# An antibody Fv against phosphoribosylanthranilate isomerase

Phosphoribosylanthranilate isomerase is an enzyme of tryptophan biosynthesis, and the target here is a portion of the *Acinetobacter baumannii* protein. The site comprises neighboring strands, a proline-rich loop and one face of a helix.

Target sequence: VAAGADAIGFVFFPPSPRHVTVEQAQELAQVIPPYVQMVGLFVNASATEIQDVLDCVPLDVLQLHGDETPEQCQEIARHCKRRWYK

Starting Fv: VH: QVQLQESGPGLVKPSETLSVTCTVSGGSVSTVLSKWGWIRQPPGKGLEWIGSITKDGYTYYNPSLKSRVTISVDTSKNQFSLKLSSVTAADTAVYYCARYQRVIRNGWIDFNESERLHWGQGTLVTVSS VL: DIQMTQSPSTLSASVGDSVTITCRASQSINDELAWYQQKPGKAPKLLIYKASNLQSGVPSRFSGSGSGTEFTLTISSLQPDDFATYYCQQDWLSPLTFGQGTKLEIK

Predicted complex (target, then binder):
């Protein structure tokens, strides 16, 4: 884990070279200090798809980086019980 | 230090399947934070990314080759492999295996696809009758 | 797919010259561009990553610049060892793509 980091991001968008699998993120989460915020980046994922990740990876915040409308983002946040930003 | 060694058939007939294996030494293919990839270069021409695989079998393929490509990993032999089906003369190339390492960049987990890429020496595979 | 176009395709220069090679991306790749050097019979060698960062062990006469769609590799004070083929590569989006190469020849 990088010293001095307040947050660490995981990319769950397969076209990105930065993409991590759920399994990789799960293993990394085990070594991240509890005070470091974990952010998950998604692009146009459904609330169900995001929840499937959350069931395995303890993300604190969602970054919704696609074409999601504010209404879609609010619905995702309500369903998944997480804060979000774009 | 991690070392990558390609082994392949040298010669493959048209319409058959090209198969190349990369043996990893000085490290483990089971490293959770690595991707294991294939890049090819036709003689006298440029480089083409083929795809990569994680230790758990998740694959990333170049769409131009996806219908003909299978990349697999064998953790018990510390190897990963490329199969390319229905080959033609256009598939004649030097095939390189490569390791992509994790880097944390701007607070994001990143595979070092350009920063700490480690290449094998390459093996020529010729497609000819 | 993001297409990478290098210019020139071939460049002739003398030892001691300075040269510039250009790489253009078909869409913005921010700063996610790498430069490689390749000699005959060898795997490519990383020179520059993230457009402008010099890889460890690479002489400081190599430098890179640019962002978005336009990037340059500059080699100052050419040495005999620098005559090789150079490739740019984007790692902004899959599939990873390379430029077609620039062959730097001794004049």
């Amino acid at each position: 884990v990088a010293a001095g980091a307040d947050a660490i991001g995981f990319v769950f968008f397969p076209p990105s070279p930065r993409h991590v699998t759920v399994e990789q993120a799960q293993e990394l989460a085990q070594v991240i200090p509890p005070y470091v915020q974990m952010v998950g980046l998604f692009v146009n994922a459904s609330a169900t798809e995001i929840q499937d990740v959350l069931d395995c990876v303890p993300l604190d915040v969602l970054q919704l980086h696609g074409d999601e409308t504010p209404e879609q983002c609010q619905e995702i946040a309500r369903h998944c019980k997480r804060r979000w930003y774009k | 230090q991690v070392q990558l060694q390609e082994s392949g058939p040298g010669l493959v007939k048209p319409s058959e399947t090209l198969s190349v294996t990369c043996t990893v030494s000085g490290g483990s293919v089971s490293t959770v934070l690595s991707k294991w990839g294939w890049i090819r270069q036709p003689p006298g021409k440029g480089l083409e990314w083929i795809g990569s695989i994680t230790k758990d079998g998740y694959t990333y393929y170049n769409p131009s080759l996806k219908s003909r490509v299978t990349i697999s990993v064998d953790t018990s032999k510390n190897q990963f492999s490329l199969k390319l089906s229905s080959v033609t003369a256009a598939d004649t190339a030097v095939y390189y295996c490569a390791r992509y390492q994790r880097v944390i960049r701007n607070g994001w987990i990143d595979f070092n696809e350009s920063e700490r890429l480690h290449w094998g020496q390459g093996t020529l595979v010729t497609v000819s009758s | 797919d993001i297409q990478m176009t290098q210019s020139p395709s071939t460049l002739s220069a003398s030892v001691g010259d300075s040269v510039t090679i250009t790489c253009r991306a078909s869409q913005s790749i921010n700063d996610e561009l790498a430069w490689y050097q390749q000699k005959p019979g060898k795997a490519p060698k990383l020179l520059i990553y993230k457009a402008s960062n010099l890889q460890s062990g690479v002489p400081s006469r190599f430098s890179g610049s640019g962002s978005g769609t336009e990037f340059t590799l500059t080699i100052s004070s050419l040495q005999p060892d620098d005559f090789a083929t150079y490739y740019c590569q984007q790692d902004w989006l899959s599939p990873l793509t390379f430029g077609q190469g620039t062959k730097l020849e001794i004049k």

The strands contribute I8 to V11, L41 and Q63, the loop runs from P14 to T21, and the helix presents E23, Q24, E27 and L28. Antibody residues are labeled VH or VL and numbered sequentially along each chain; unlabeled residues belong to the target.

All structures and binding changes come from computation, not laboratory measurement. Each candidate is compared with the parent sequence, the best design up to that point.

## VH D56→E + VH R102→L

The binder with VH D56→E + VH R102→L is predicted to outbind the starting Fv by a wide margin. The longer glutamate in CDR-H2 reaches E23, although its negative charge remains near E27. In CDR-H3, leucine rests against R18 where arginine had no stable contact, plausibly exchanging a repelling charge for nonpolar surface. VH I104 also gains I8, while VH V32 releases the helix. Both substitutions enter the parent sequence.

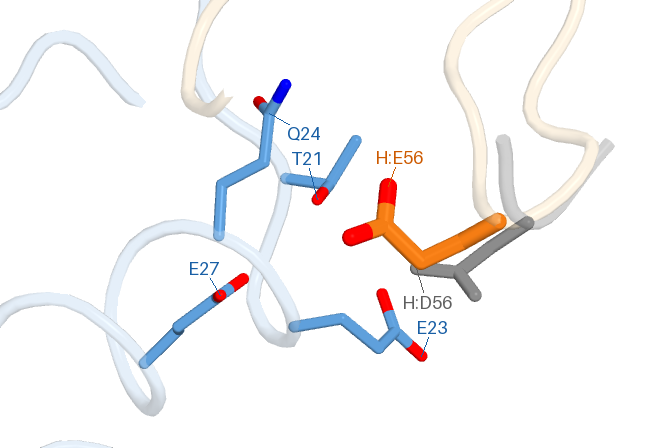
VH D56→E beside T21, E23, Q24 and E27, with the old side chain gray, the new one orange and target residues blue. Only one of the repeated predictions is pictured each time, with dashes for its possible hydrogen bonds; the text follows the consensus of the predictions, so the two can differ.

## VH G107→D + VL L96→W

Modeling of VH G107→D + VL L96→W places the candidate far below the parent sequence. VH 107 keeps its backbone hydrogen bond to G9, and VL 96 still touches P17. Elsewhere, VH L33 leaves the helix and VH K35 loses its bond to the P17 backbone. The added bulk may displace these neighbors, though the contacts do not settle the cause.

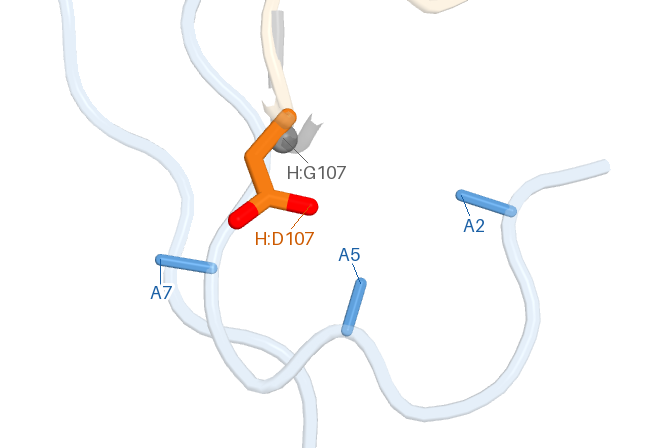
VH G107→D with target residues A2, A5 and A7.

## VL E32→S + VL L96→K

When introduced together, VL E32→S + VL L96→K severely impair predicted binding. Serine gives up the salt bridge from CDR-L1 to R18. Lysine abandons the nonpolar contact with P17 and pairs with E27 in a different binding pose. That new salt bridge apparently cannot replace the original hold on the loop.

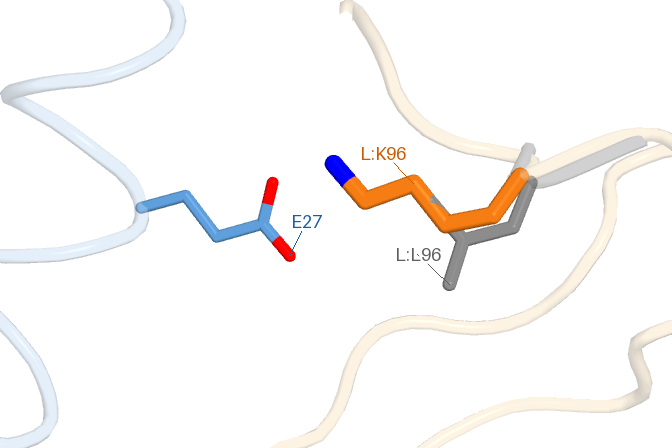
VL L96→K and E27, with the parent superposed on the candidate's pose.

## VH I109→W + VH D110→E

Candidate VH I109→W + VH D110→E shows a loss in predicted affinity. Tryptophan retains I8 and F10 and reaches L28, but loses isoleucine's contact with V20 and its backbone bond to G9. Glutamate keeps aspartate's charge yet only grazes R18, which now pairs with VL D91. Side-chain shape and length seem to matter along this part of CDR-H3.

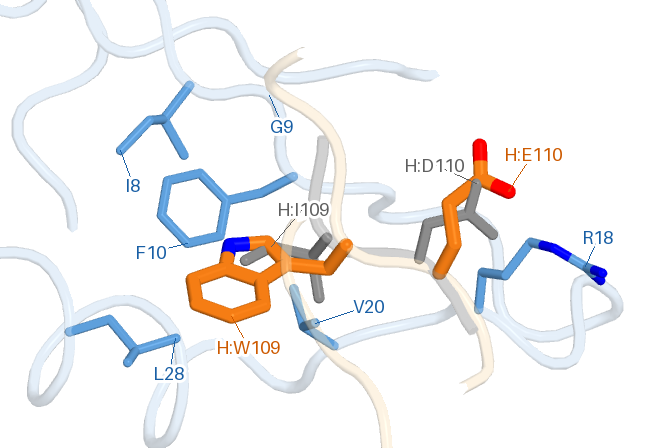
VH I109→W + VH D110→E among I8, G9, F10, R18, V20 and L28.

## VH Y60→V + VH W108→R

If VH Y60→V + VH W108→R are made, binding is expected to be much poorer. Valine loses tyrosine's packing and hydrogen bond with H19. Tryptophan had covered G9, V11, L41 and Q63, whereas arginine merely brushes G9. A flexible, charged chain is probably a poor substitute for a broad ring on this largely nonpolar surface, although either loss could dominate.

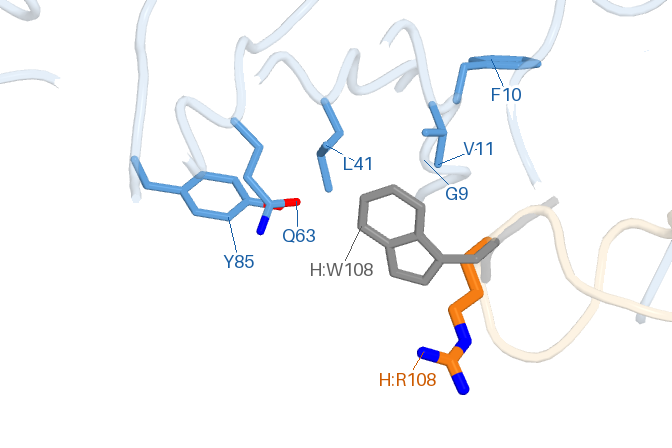
VH W108→R with G9, F10, V11, L41, Q63 and Y85.

## VH L33→V + VH E56→T + VH Y60→P

The binder with VH L33→V + VH E56→T + VH Y60→P is predicted to fall far short of the parent sequence. The original residues meet Q24 and L28, E23, and H19, respectively. Shorter side chains may loosen helix and loop contacts together, but the candidate's placement is too uncertain to tell.

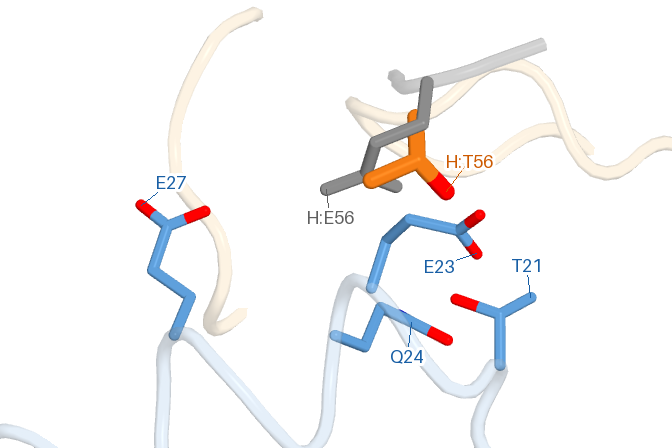
VH E56→T near T21, E23, Q24 and E27.

## VH S34→G + VH Y60→F

Modeling of VH S34→G + VH Y60→F puts the candidate well below the parent sequence, again without a reliable pose. Phenylalanine lacks the hydroxyl available for bonding to H19, a feature missing from every replacement tried here. However, glycine could also make CDR-H1 more flexible, even though the serine it replaces hardly meets Q24.

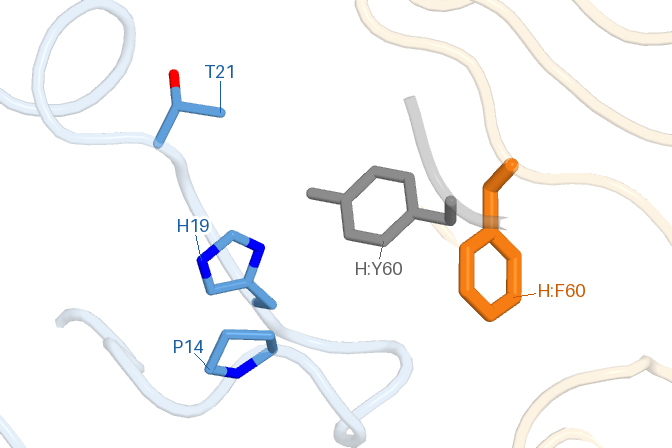
VH Y60→F near P14, H19 and T21.

## VL E32→D + VL S94→Y

In this binder, VL E32→D + VL S94→Y improve predicted binding. Aspartate preserves the salt bridge to R18, and VL D91 adds another. Tyrosine in CDR-L3 keeps serine's backbone bond to P15 while lying along P15, S16 and P17. Aromatic rings associate well with proline, which may explain part of the gain. Both substitutions are carried forward.

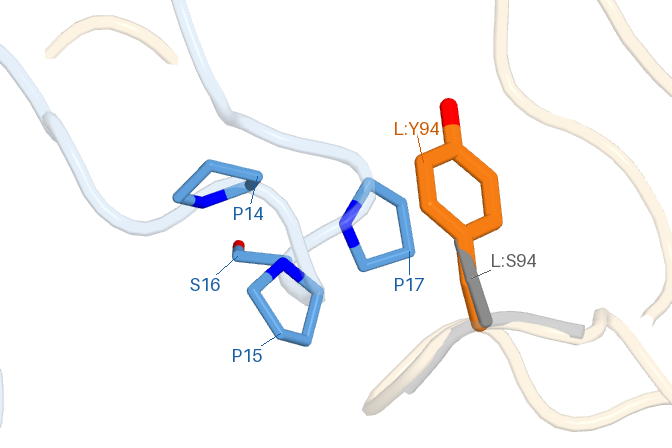
VL S94→Y alongside P14, P15, S16 and P17.

## VH D110→G + VL Y94→V

For candidate VH D110→G + VL Y94→V, the computed result is a loss in affinity. Glycine removes both the salt bridge and the packing against R18. Valine maintains the P15 backbone bond and touches both prolines, but misses S16. Either the lost charge or the reduced coverage of the loop could be responsible.

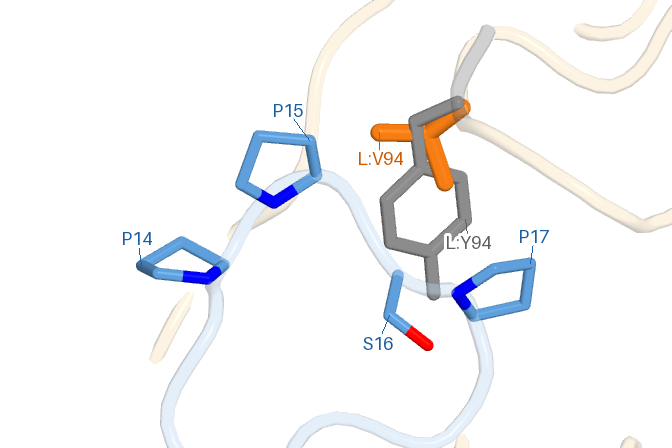
VL Y94→V alongside P14, P15, S16 and P17.

## VH S34→A + VH R105→D + VL W92→Y

With VH S34→A + VH R105→D + VL W92→Y, predicted binding is comparable to that of the parent sequence. Before and after, VH 34 only skims Q24, VL 92 only skims S16 to R18, and VH 105 has no persistent partner. Such peripheral positions appear tolerant, even of a charge reversal. The substitutions are not retained.

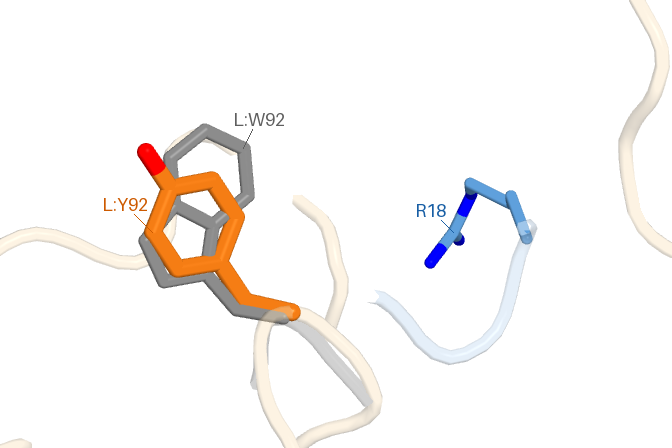
VL W92→Y near R18.

## VH L33→E + VH K35→N + VL D32→E

The binder with VH L33→E + VH K35→N + VL D32→E is predicted to outbind the parent sequence. Asparagine in CDR-H1 trades lysine's bonds to the P17 and H19 backbone for a hydrogen bond to Q24. VH N112 takes up the P17 backbone, and VH T54 settles against Q24. Meanwhile VH 33 loses L28, and the restored VL E32 scarcely reaches R18. The rearranged polar network may outweigh these losses. All three substitutions are adopted.

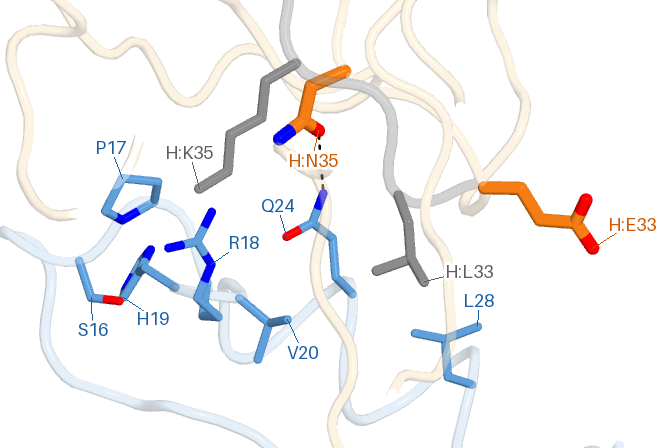
VH K35→N + VH L33→E with S16, P17, R18, H19, V20, Q24 and L28.

## VH V32→P + VH K55→R

Modeling of VH V32→P + VH K55→R ranks the candidate far below the parent sequence. Proline touches Q24, E27 and L28 as valine does, and arginine preserves the salt bridge to E27, yet the Fv adopts a different pose. These local contacts do not explain the drop; proline's backbone constraint is one possibility.

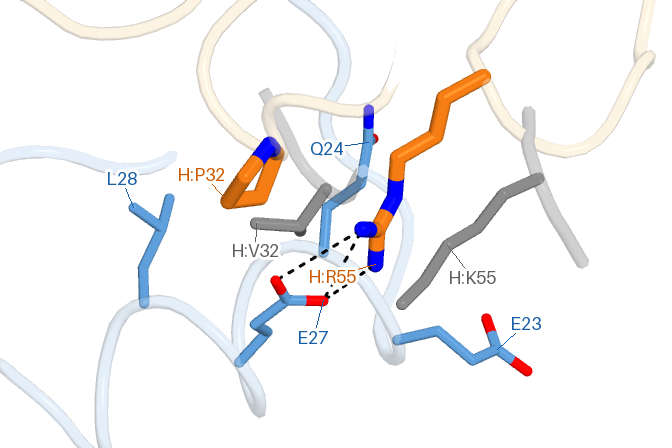
VH V32→P + VH K55→R against E23, Q24, E27 and L28.

## VH N112→S + VL L93→Q

Once introduced, VH N112→S + VL L93→Q greatly weaken predicted binding. Serine loses asparagine's packing and hydrogen bond with P17 and lies against G9 in an altered pose. Glutamine engages P15, which leucine only grazed. The loss of the P17 bond may help unseat the Fv.

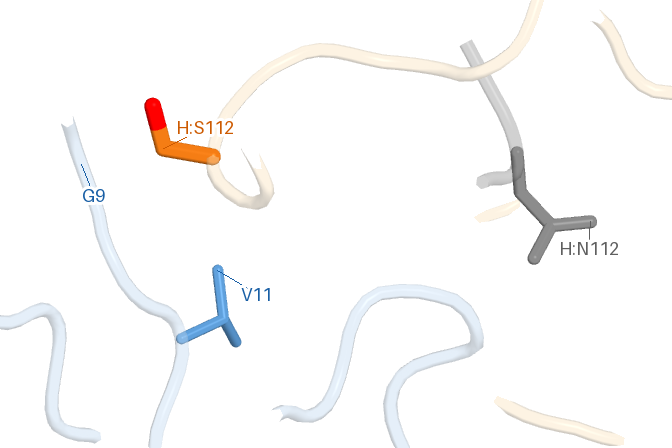
VH N112→S with G9 and V11, the parent superposed on the candidate's pose.

## VH I109→L + VH D110→T + VH F111→W

Candidate VH I109→L + VH D110→T + VH F111→W gives a loss in computed affinity. Leucine holds I8, F10 and the G9 backbone but releases V20 and L28. Threonine touches R18 without pairing with its charge. Tryptophan adds L28 to phenylalanine's contacts with V20 and Q24, apparently too little compensation.

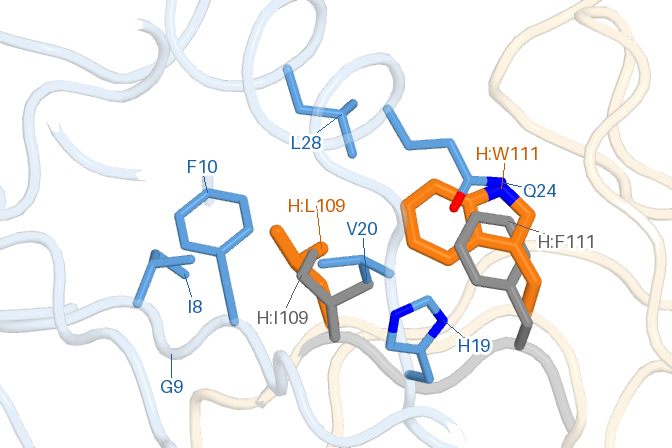
VH I109→L + VH F111→W among I8, G9, F10, H19, V20, Q24 and L28.

## VH L102→N + VH F111→P + VL L93→Q

If VH L102→N + VH F111→P + VL L93→Q are made, binding is predicted to be much poorer. In the parent sequence, VH L102 now lies against L28, VH F111 covers V20 and Q24, and VL L93 is marginal. A polar amide and a backbone-constraining proline could disrupt this CDR-H3 packing, but no dependable pose emerges to confirm it.

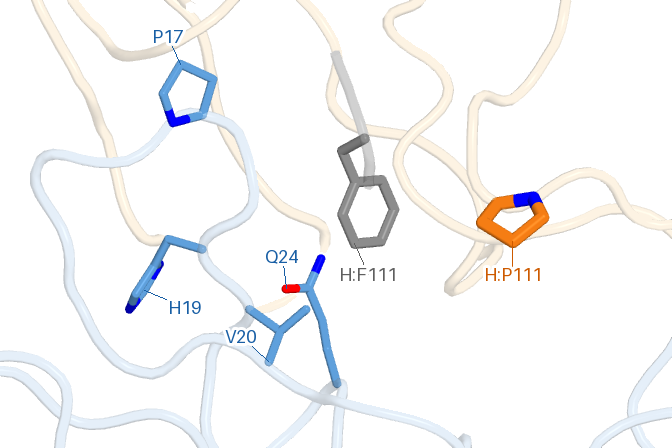
VH F111→P with P17, H19, V20 and Q24, the candidate superposed on the parent's pose.

## VH N35→Y + VH K55→Y + VH N112→I

The binder with VH N35→Y + VH K55→Y + VH N112→I is predicted to underperform the parent sequence. VH Y35 bonds to Q24 and the H19 backbone, while VH Y55 replaces the E27 salt bridge with a hydrogen bond. Isoleucine leaves P17 for F10 and the G9 backbone. As the pose shifts, VH G107 and VH W108 lose G9, so the new contacts seem to come at the expense of established ones.

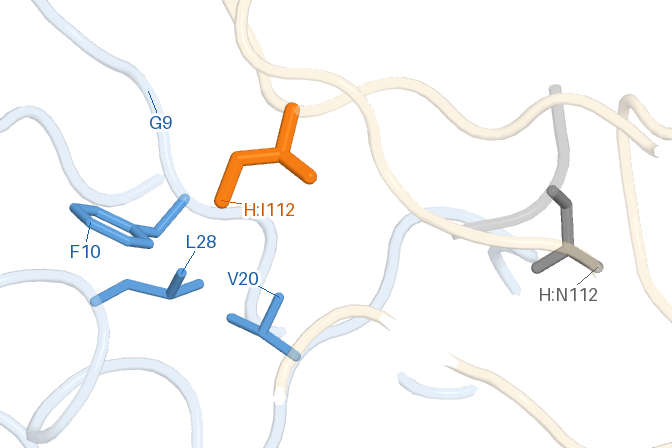
VH N112→I with G9, F10, V20 and L28, the parent superposed on the candidate's pose.

## The resulting Fv and the target's preferences

The best design carries VH L33→E + VH K35→N + VH D56→E + VH R102→L + VL S94→Y. Its interface is modeled with confidence, and its predicted binding far exceeds that of the starting Fv.

Final Fv: VH: QVQLQESGPGLVKPSETLSVTCTVSGGSVSTVESNWGWIRQPPGKGLEWIGSITKEGYTYYNPSLKSRVTISVDTSKNQFSLKLSSVTAADTAVYYCARYQLVIRNGWIDFNESERLHWGQGTLVTVSS VL: DIQMTQSPSTLSASVGDSVTITCRASQSINDELAWYQQKPGKAPKLLIYKASNLQSGVPSRFSGSGSGTEFTLTISSLQPDDFATYYCQQDWLYPLTFGQGTKLEIK

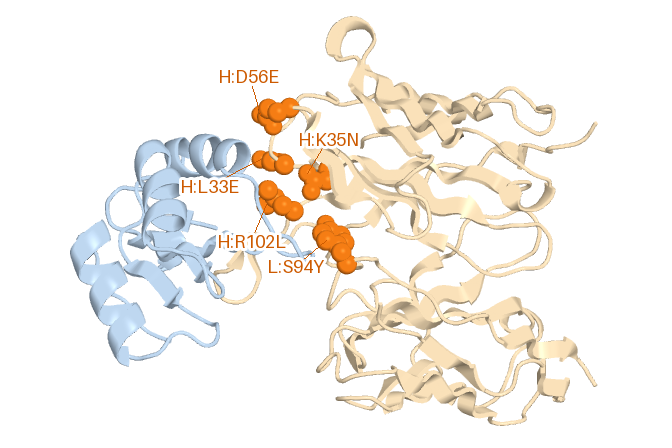
The final complex, with the target pale blue, the Fv pale orange and side chains that differ from the start shown as orange spheres.

Because substitutions were made in groups, preferences at single positions remain inferences. The predictions favor a hydrophobic CDR-H3 over the strands and adjoining helix: tryptophan at VH 108, isoleucine at VH 109, phenylalanine at VH 111 and leucine at VH 102, with VH G107 and VH I109 bonding to the G9 backbone.

Along the loop, they favor aspartate at VH 110 for R18, tyrosine at VH 60 for H19, tyrosine at VL 94 over the prolines, and VH N112 and VL L96 at P17. On the helix, VH N35 offers an amide to Q24, VH K55 complements E27, and VH V32 supplies nonpolar contact.

The predictions discourage charges in place of the nonpolar contacts at VH 108 and VL 96, prolines at contact positions, and the loss of hydrogen-bonding groups facing P17 and H19. Even conservative exchanges at VH 109 and VH 110 are best avoided, since the modeled fit appears to depend on exact shape and reach.